# Antibody Fv substitutions at an acyl carrier protein interface

The target is acyl carrier protein from Betaproteobacteria.

Target sequence: MDILTVIRDFLHDRLEIDPATIQPETTLAELQIDSLMLVELIFECEDKFHVTFERDTPAPKNIGELVVIVEEFIAESKKTEQT

Starting Fv, numbered sequentially along each chain: VH: QVQLVQSGAEVKKPGASVKVSCKASGYNVTKRLIHWVRQAPGQGLEYMGWIFPKRGKTNYAQKFQGRVTMTRDTSISTVYMEVRRLRSDDTAVYYCATNKGYRYVWGQGTLVTVSS VL: DIVMTQSPSSLSASVGDRVTITCRASQNIDKNLHWYQHEPGKAPKLLIYAASNLAGGVTSRFSGSGSGTDFTLTISTLQPEDFATYYCLQLYTISLTFGGGTKVDIK

Modelled complex:
């Protein structure tokens, strides 16, 4: 499942944002995403990708940075699972 | 229709504990945070923290760390907020709330009175 | 936790007045601020989200502005139903905080 698609679907569902307007360069500020929406989105990603995320991650500026953070969490979860 | 229904008013003595319930209907309780807010008589609104019911994850405002516990029973679409070691300044109306985007739904409030 | 300092703590005004309420954050919160109206006996009502956006069903007499640390709620023409207490709420961190409130009383 594509991470950007999960993010687009979440934002469409919660904020009624047109998924087509959401690009890697789109800022969270432009989308008016607050800290709790980010928490809920991260938990949605945990469910979709069957992973566990750390909580002390710097807030991303844009969607592309958020994708990178989610990728890092997925990679970290796979390492923990192997150990 | 999204709705939050809280348990009834309680009277407690100092040093006791109180556990307020908040039952959700009209949506999947596992999909949204539940917030807890209180207001003491003559005081402003005070944010207490949130619970994410699916995973039981919580975050407590610094003032309430160590005295407040939030839990859930998703099988009955209910979350709980417990305050331990009650003091007279814990007398307040306690609210649960949930949101989808910027649309908020509040419980009716639960008055907790702490008096000797 | 981020401290939200709200001013004034109370004010008296007449119907038709323009009312301005301010909120200052202890650190930069970008536009992560909501404004709530609270009337005794009712649940809090969201007026403004993300500093400047009018919530659904809220009259355009209410407006919000600001970014960073300084935020303003404005009521352009005060009506009888606007006599209430107003709160700012920051949502920049996951530990949300309210301002101290501004009570708007009839003069």
């Amino acid at each position: 499942m594509d991470i950007l698609t999960v993010i687009r679907d979440f934002l469409h569902d919660r904020l009624e944002i047109d998924p087509a307007t959401i690009q890697p360069e789109t800022t969270l500020a432009e989308l008016q995403i607050d800290s709790l929406m980010l928490v809920e989105l991260i938990f949605e990603c945990e469910d979709k990708f069957h992973v566990t995320f750390e909580r002390d991650t710097p807030a991303p500026k844009n969607i592309g940075e958020l994708v990178v953070i989610v990728e890092e969490f997925i990679a970290e979860s796979k390492k923990t699972e192997q150990t | 229709q999204v709705q939050l229904v809280q348990s009834g008013a309680e009277v407690k003595k100092p040093g006791a504990s109180v556990k307020v319930s908040c039952k959700a209907s009209g949506y999947n309780v596992t999909k949204r945070l539940i917030h807890w807010v209180r207001q003491a008589p003559g005081q402003g609104l005070e944010y207490m923290g949130w619970i994410f019911p699916k995973r039981g994850k919580t975050n407590y405002a610094q003032k309430f760390q160590g005295r407040v516990t939030m839990t859930r029973d998703t099988s009955i679409s209910t979350v709980y907020m417990e305050v331990r070691r009650l003091r007279s300044d814990d007398t307040a109306v306690y609210y649960c709330a949930t949101n989808k985007g910027y649309r908020y739904v509040w419980g009716q409030g639960t008055l907790v009175t702490v008096s000797s | 936790d981020i401290v939200m300092t709200q001013s004034p703590s109370s004010l008296s005004a007449s119907v038709g007045d323009r009312v301005t309420i301010t909120c200052r954050a202890s650190q930069n919160i970008d536009k992560n601020l909501h404004w709530y109206q609270h009337e005794p006996g009712k649940a809090p009502k969201l007026l403004i989200y993300a500093a400047s956006n009018l919530a659904g069903g809220v009259t355009s007499r209410f407006s919000g502005s600001g970014s960073g640390t300084d935020f303003t709620l404005t009521i352009s023409t005060l009506q009888p139903e606007d006599f209430a207490t107003y709160y700012c709420l920051q949502l920049y961190t996951i530990s949300l905080t309210f301002g101290g409130g501004t009570k708007v009383d009839i003069k």

All structures and effects on binding are computed estimates that have not been tested experimentally.

## Contacts with the target's S35–D47 stretch and its surroundings

The first mutant, VH F52→H, replaces a CDR-H2 ring that lies against target F43. It is predicted to be beneficial and becomes the best design so far. Histidine keeps that contact, VH R55 replaces VH W50 against F43, and salt bridges form from VH K31 to target E44 and from VH K57 to target D56. The smaller, more polar ring may let its neighbors settle differently.

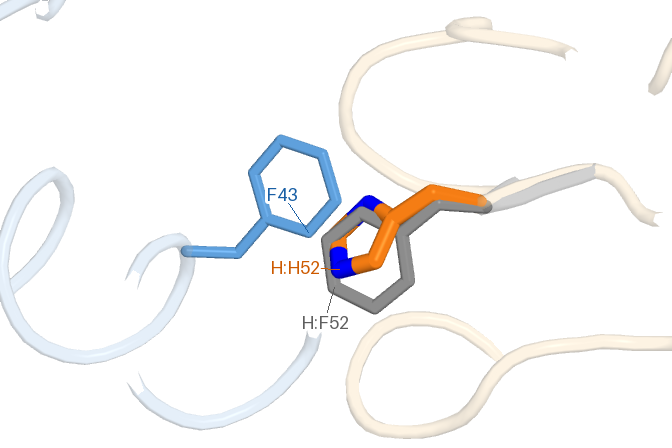
VH F52→H beside target F43, with the old side chain gray, the new one orange and target residues blue. These views use one predicted model apiece and draw its polar contacts as dashes; the description keeps to bonds found in a majority of the models.

In VH Y102→R + VL N32→K + VL I94→T, the original tyrosine contacts target L15 and M37 and hydrogen-bonds to the Q32 backbone. The asparagine grazes target I33 and D34, and the isoleucine rests on S35 and L36. The combination is predicted to be neutral and is not kept. Arginine retains target L15 and bonds to the L31 and Q32 backbones, lysine bonds to the I33 backbone, and threonine retains only L36. The new bonds may offset losses, including the VH K57 salt bridge.

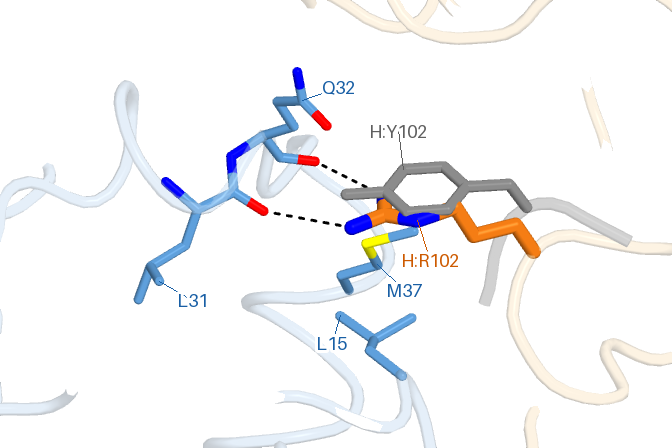
VH Y102→R with target L15, L31, Q32 and M37.

VH G101→E + VL I94→L + VL L96→G alters a glycine bonded backbone to backbone with target R14, along with CDR-L3 side chains on target L36. The predicted effect is damaging. Glutamate lands near target E16, VL L94 only brushes the helix, and VL G96 makes no lasting contact. Charge repulsion and poorer packing are both plausible causes.

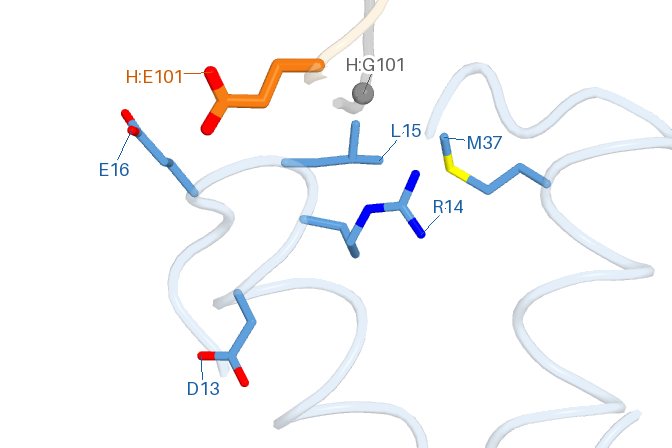
VH G101→E with target D13, R14, L15, E16 and M37.

VH L33→N changes a CDR-H1 leucine that sits against target L36 and E40, with its backbone bonded to E40. This is predicted to be deleterious. Asparagine adds hydrogen bonds to target E40 and the L36 backbone but stops packing against L36, suggesting that polar bonds cannot replace the nonpolar fit.

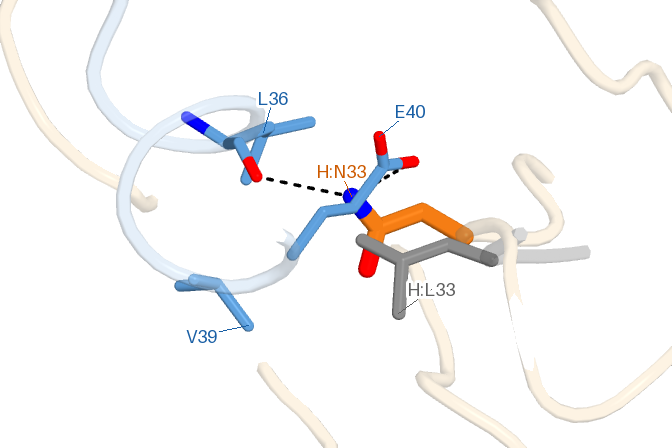
VH L33→N with target L36, V39 and E40.

The next mutant is VH R32→H + VH G101→F + VH Y102→L + VL N32→K. Beforehand, the arginine skims target E40, the glycine bonds to R14, the tyrosine spans L15, Q32 and M37, and the asparagine grazes I33 and D34. Together the substitutions are predicted to be damaging. Histidine and phenylalanine meet target R14 and lysine reaches I33 and D34, but leucine keeps only L15. VH W50 and VL I94 also leave target L36, so central losses may outweigh peripheral gains.

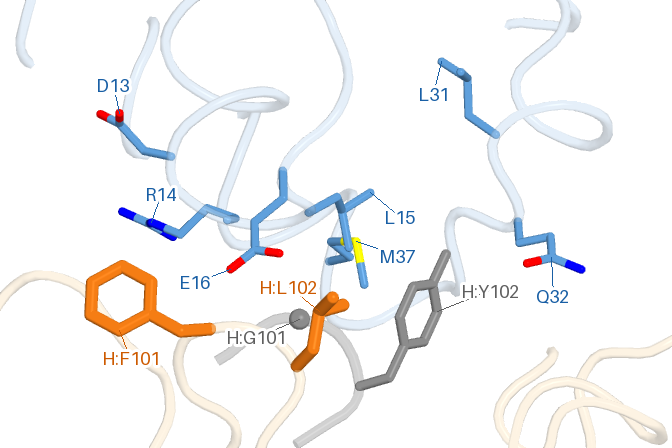
VH Y102→L + VH G101→F with target residues including D13, R14, L15, Q32 and M37.

VH K54→F replaces a lysine salt-bridged to target D47. The substitution is predicted to be tolerated, without a gain, and is not carried forward. The ring lies against D47 instead, which suggests that this salt bridge is dispensable.

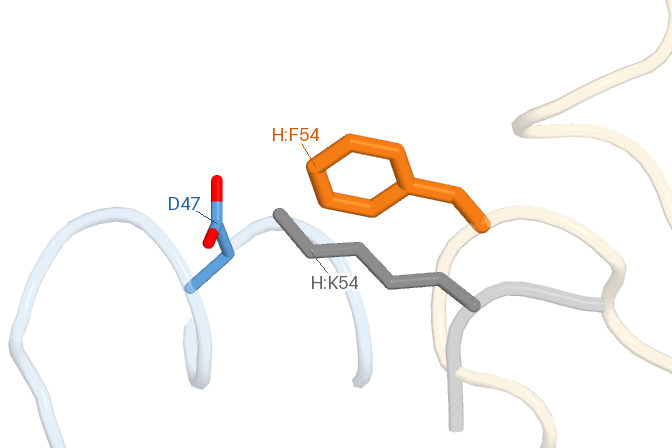
VH K54→F beside target D47.

In VH W50→V + VL T93→S + VL I94→T, the tryptophan originally covers target L36 and V39, the threonine backbone bonds to S35, and the isoleucine contacts S35 and L36. The mutant is predicted to be strongly deleterious. Valine has no stable target contact, serine scarcely reaches S35, and VL T94 keeps only L36. Because VL I94→T appeared in a neutral mutant, losing the large tryptophan ring is the likeliest cause, though it is not isolated.

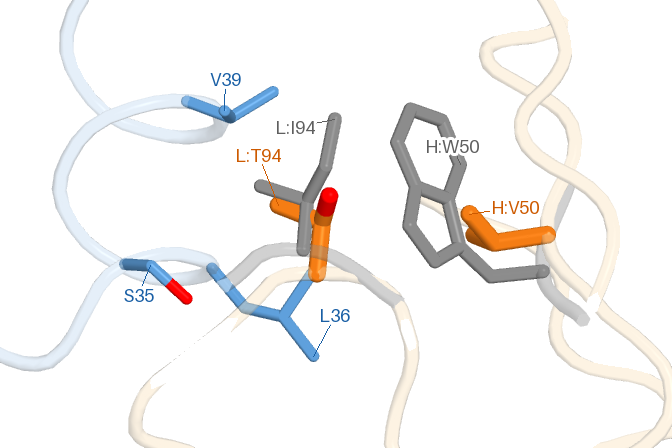
VL I94→T + VH W50→V with target S35, L36 and V39.

VH L33→Y puts an aromatic ring in place of the leucine on target L36 and E40. The prediction is severely damaging. Tyrosine contacts target L36, V39 and E40, but VH K31 loses its salt bridge and VH Y102 loses target L15 and Q32. The extra bulk probably disturbs the neighboring contacts.

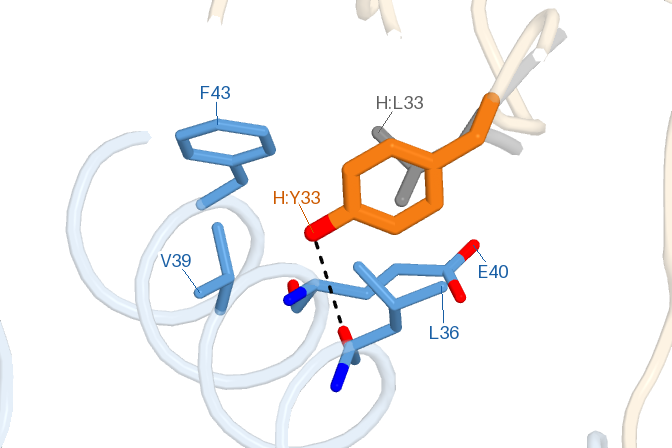
VH L33→Y with target L36, V39, E40 and F43.

## CDR-L3, CDR-H3 and neighboring loops

VL Y92→H changes a residue in marginal contact with target S35. It is predicted to be neutral and is set aside. The histidine backbone bonds to S35, a gain perhaps canceled by lost VH contacts with target E40, F43 and D56.

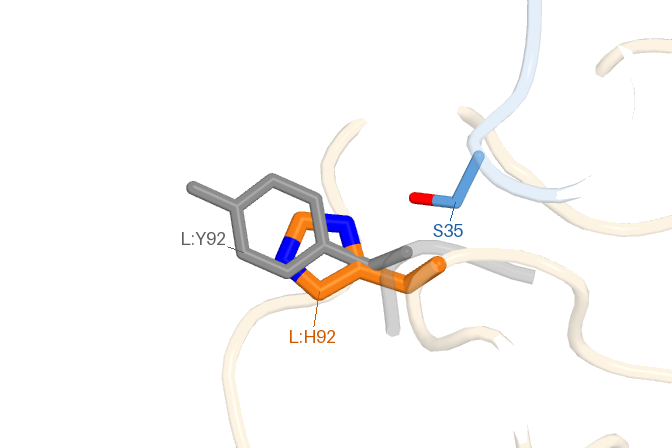
VL Y92→H beside target S35.

VH Y102→T replaces the tyrosine that touches target L15 and M37 and bonds to the Q32 backbone. A deleterious effect is predicted. Threonine merely grazes target R14 and appears too short for the site. New contacts from VH R32 to target D13 and R14 do not compensate.

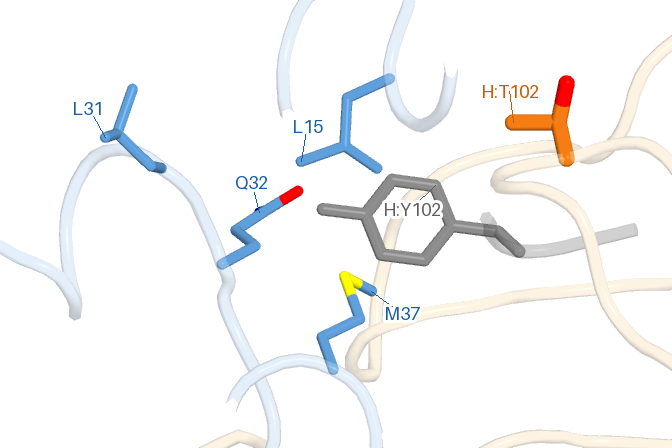
VH Y102→T with target L15, L31, Q32 and M37.

VH N99→R changes a CDR-H3 residue with no stable target contact. Predicted to be advantageous, it joins VH F52→H in the best design so far. Arginine forms a salt bridge with target D34 and lies against M37, although VH Y102 loses its bond to the Q32 backbone. Its length and positive charge probably let it reach an acidic group that asparagine cannot.

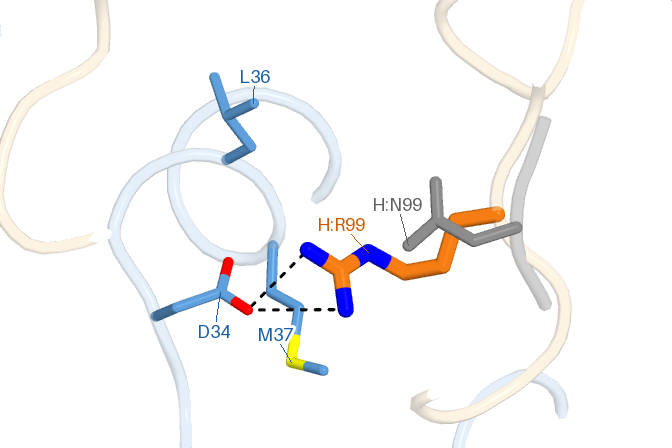
VH N99→R with target D34, L36 and M37.

The next mutant is VH K31→E + VH R32→K + VH L33→R + VL T93→Y. The original lysine engages target R14 and E44, the arginine sits near the like-charged R14, the leucine covers L36, V39 and E40, and the threonine bonds to S35. The set is predicted to be highly damaging. The Fv adopts a different pose, with VH R33 paired to target E46, VL Y93 against a patch including target L38, I42 and D56, and VH E31 and K32 disengaged. Reversing a charge and placing another at a nonpolar contact may undo the original fit.

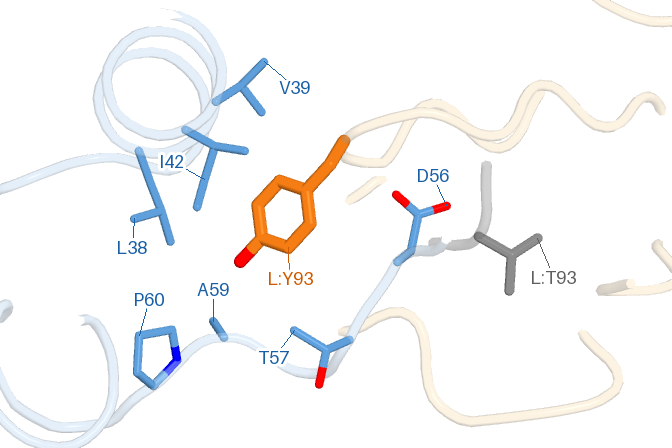
VL T93→Y, with the old binder laid onto the new pose, near target residues including L38, V39, I42, D56 and T57.

In VH Y102→R + VL D30→E + VL I94→V, the tyrosine starts out against target L15, Q32 and M37 and bonded to the L31 backbone. The aspartate has no lasting contact, and the isoleucine touches target L36. This mutant is predicted to be beneficial and becomes the best design so far. Arginine bonds to the target L31 and Q32 backbones but gives up the ring's packing, glutamate stays uninvolved, and valine keeps L36. These contacts do not clearly explain the gain.

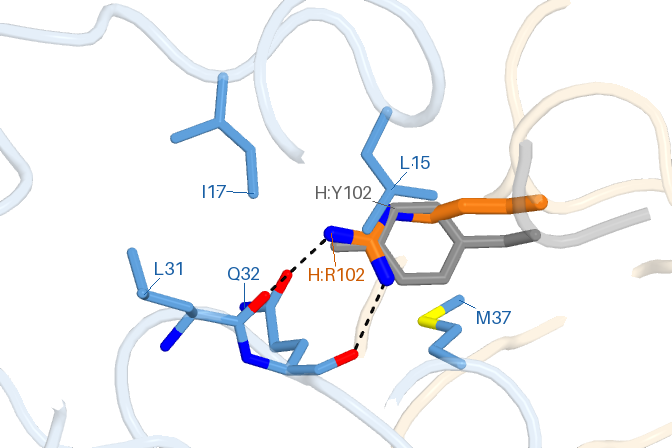
VH Y102→R with target L15, I17, L31, Q32 and M37.

## The target's acidic patches and Q32 loop

VH L33→I + VH K54→N + VH R99→V changes the leucine on target L36, V39 and E40, the lysine paired with D47, and the arginine on D34 and M37. The result is predicted to be deleterious. Isoleucine preserves the leucine's contacts and asparagine hydrogen-bonds to target D47, while valine touches R14 in place of D34 and M37. Given the earlier single substitutions, losing VH R99 is a likely cause.

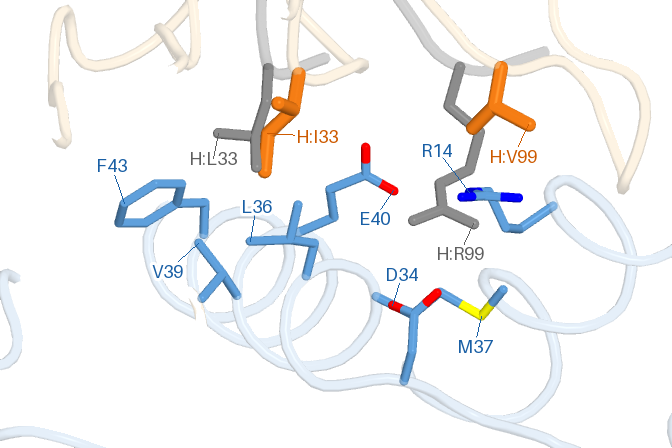
VH L33→I + VH R99→V with target residues including R14, D34, L36, M37 and E40.

In VH H52→A + VH K54→R + VH R55→N + VL Y92→D, the histidine initially touches target F43 and the lysine pairs with D47. The arginine engages target F43, E46, D47 and the V51 backbone, while the tyrosine skims S35. The combination is predicted to be damaging. Alanine still meets target F43 and VH R54 bridges to E46 and D47, but asparagine only brushes F43 and aspartate remains marginal. The loss of VH R55, along with contacts elsewhere to target S35, L36 and V39, may be responsible.

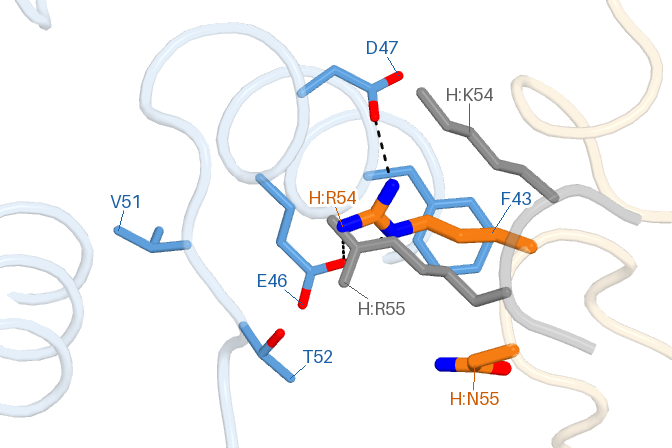
VH R55→N + VH K54→R with target F43, E46, D47, V51 and T52.

The next mutant is VH R32→K + VH R102→Y + VH Y104→F + VL Y49→L. Beforehand, VH R32 lies near target R14, VH R102 bonds to the target L31 and Q32 backbones, VH Y104 has no stable contact, and framework residue VL Y49 grazes Q32. The set is predicted to be advantageous and becomes the best design so far. The restored tyrosine covers target L15, Q32 and M37 and bonds to the L31 backbone, and leucine also settles against Q32. Lysine only skims target R14 and E40, and phenylalanine stays uninvolved. Better packing around Q32 and less repulsion near R14 may both contribute.

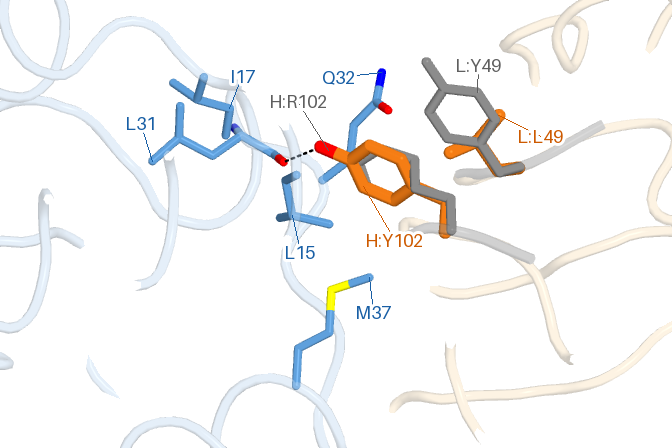
VH R102→Y + VL Y49→L with target L15, I17, L31, Q32 and M37.

VH L33→N + VH R55→N + VH Y102→I replaces the leucine on target L36, V39 and E40, the arginine spanning F43, E46, D47, V51 and T52, and the tyrosine at L15, L31, Q32 and M37. It is predicted to be strongly deleterious. VH N33 retains only target E40, and the other new residues make just glancing contact. The losses probably compound across the interface.

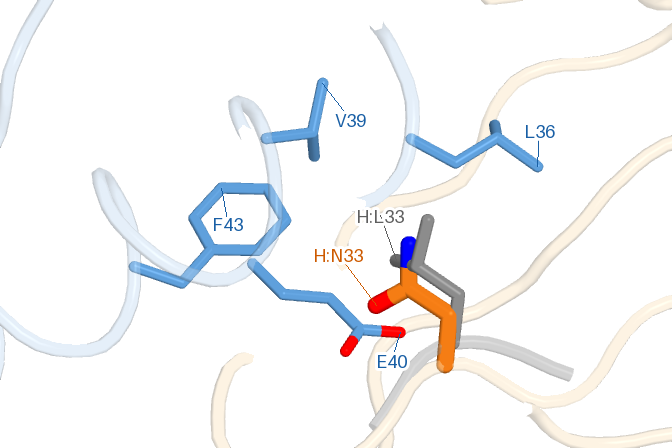
VH L33→N with target L36, V39, E40 and F43.

## The interface as a whole

The best design overall carries VH R32→K + VH F52→H + VH N99→R + VH Y104→F + VL D30→E + VL Y49→L + VL I94→V. It is predicted to be far better than the starting Fv, and its interface is modeled with confidence.

Final sequence: VH: QVQLVQSGAEVKKPGASVKVSCKASGYNVTKKLIHWVRQAPGQGLEYMGWIHPKRGKTNYAQKFQGRVTMTRDTSISTVYMEVRRLRSDDTAVYYCATRKGYRFVWGQGTLVTVSS VL: DIVMTQSPSSLSASVGDRVTITCRASQNIEKNLHWYQHEPGKAPKLLILAASNLAGGVTSRFSGSGSGTDFTLTISTLQPEDFATYYCLQLYTVSLTFGGGTKVDIK

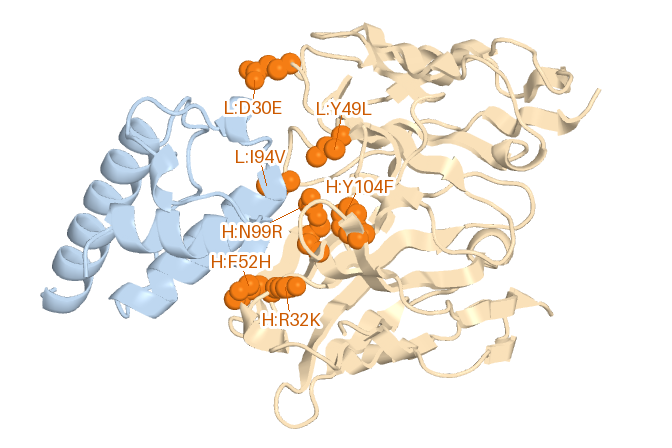
The final complex, with the target pale blue, the binder pale orange and side chains that differ from the start as orange spheres.

The predictions favor a close, largely nonpolar fit around target L36 and V39, supplied by VH L33, H35 and W50 and VL V94 and L96. The backbones of VL L91 and T93 hold the adjacent target S35. Leucine suits VH position 33 better than polar asparagine or bulky tyrosine, and histidine is preferred to phenylalanine at VH position 52, beside target F43.

Around this core, they favor positive side chains facing the target's acidic residues. The clearest case is VH R99 at target D34. VH K31 at target E44 and VH R55 at target E46 and D47 have support only from combined substitutions, while VH K54 tolerates phenylalanine. VH position 102 appears to need a long side chain that can hydrogen-bond to the target backbone at L31 or Q32, and both tyrosine and arginine serve.

The predictions argue against shorter side chains at VH position 102 and, less directly, against shrinking VH W50 or VL L96 or placing acidic residues near target E16 or E44. They favor new contacts mainly when the packing around target L36 stays intact.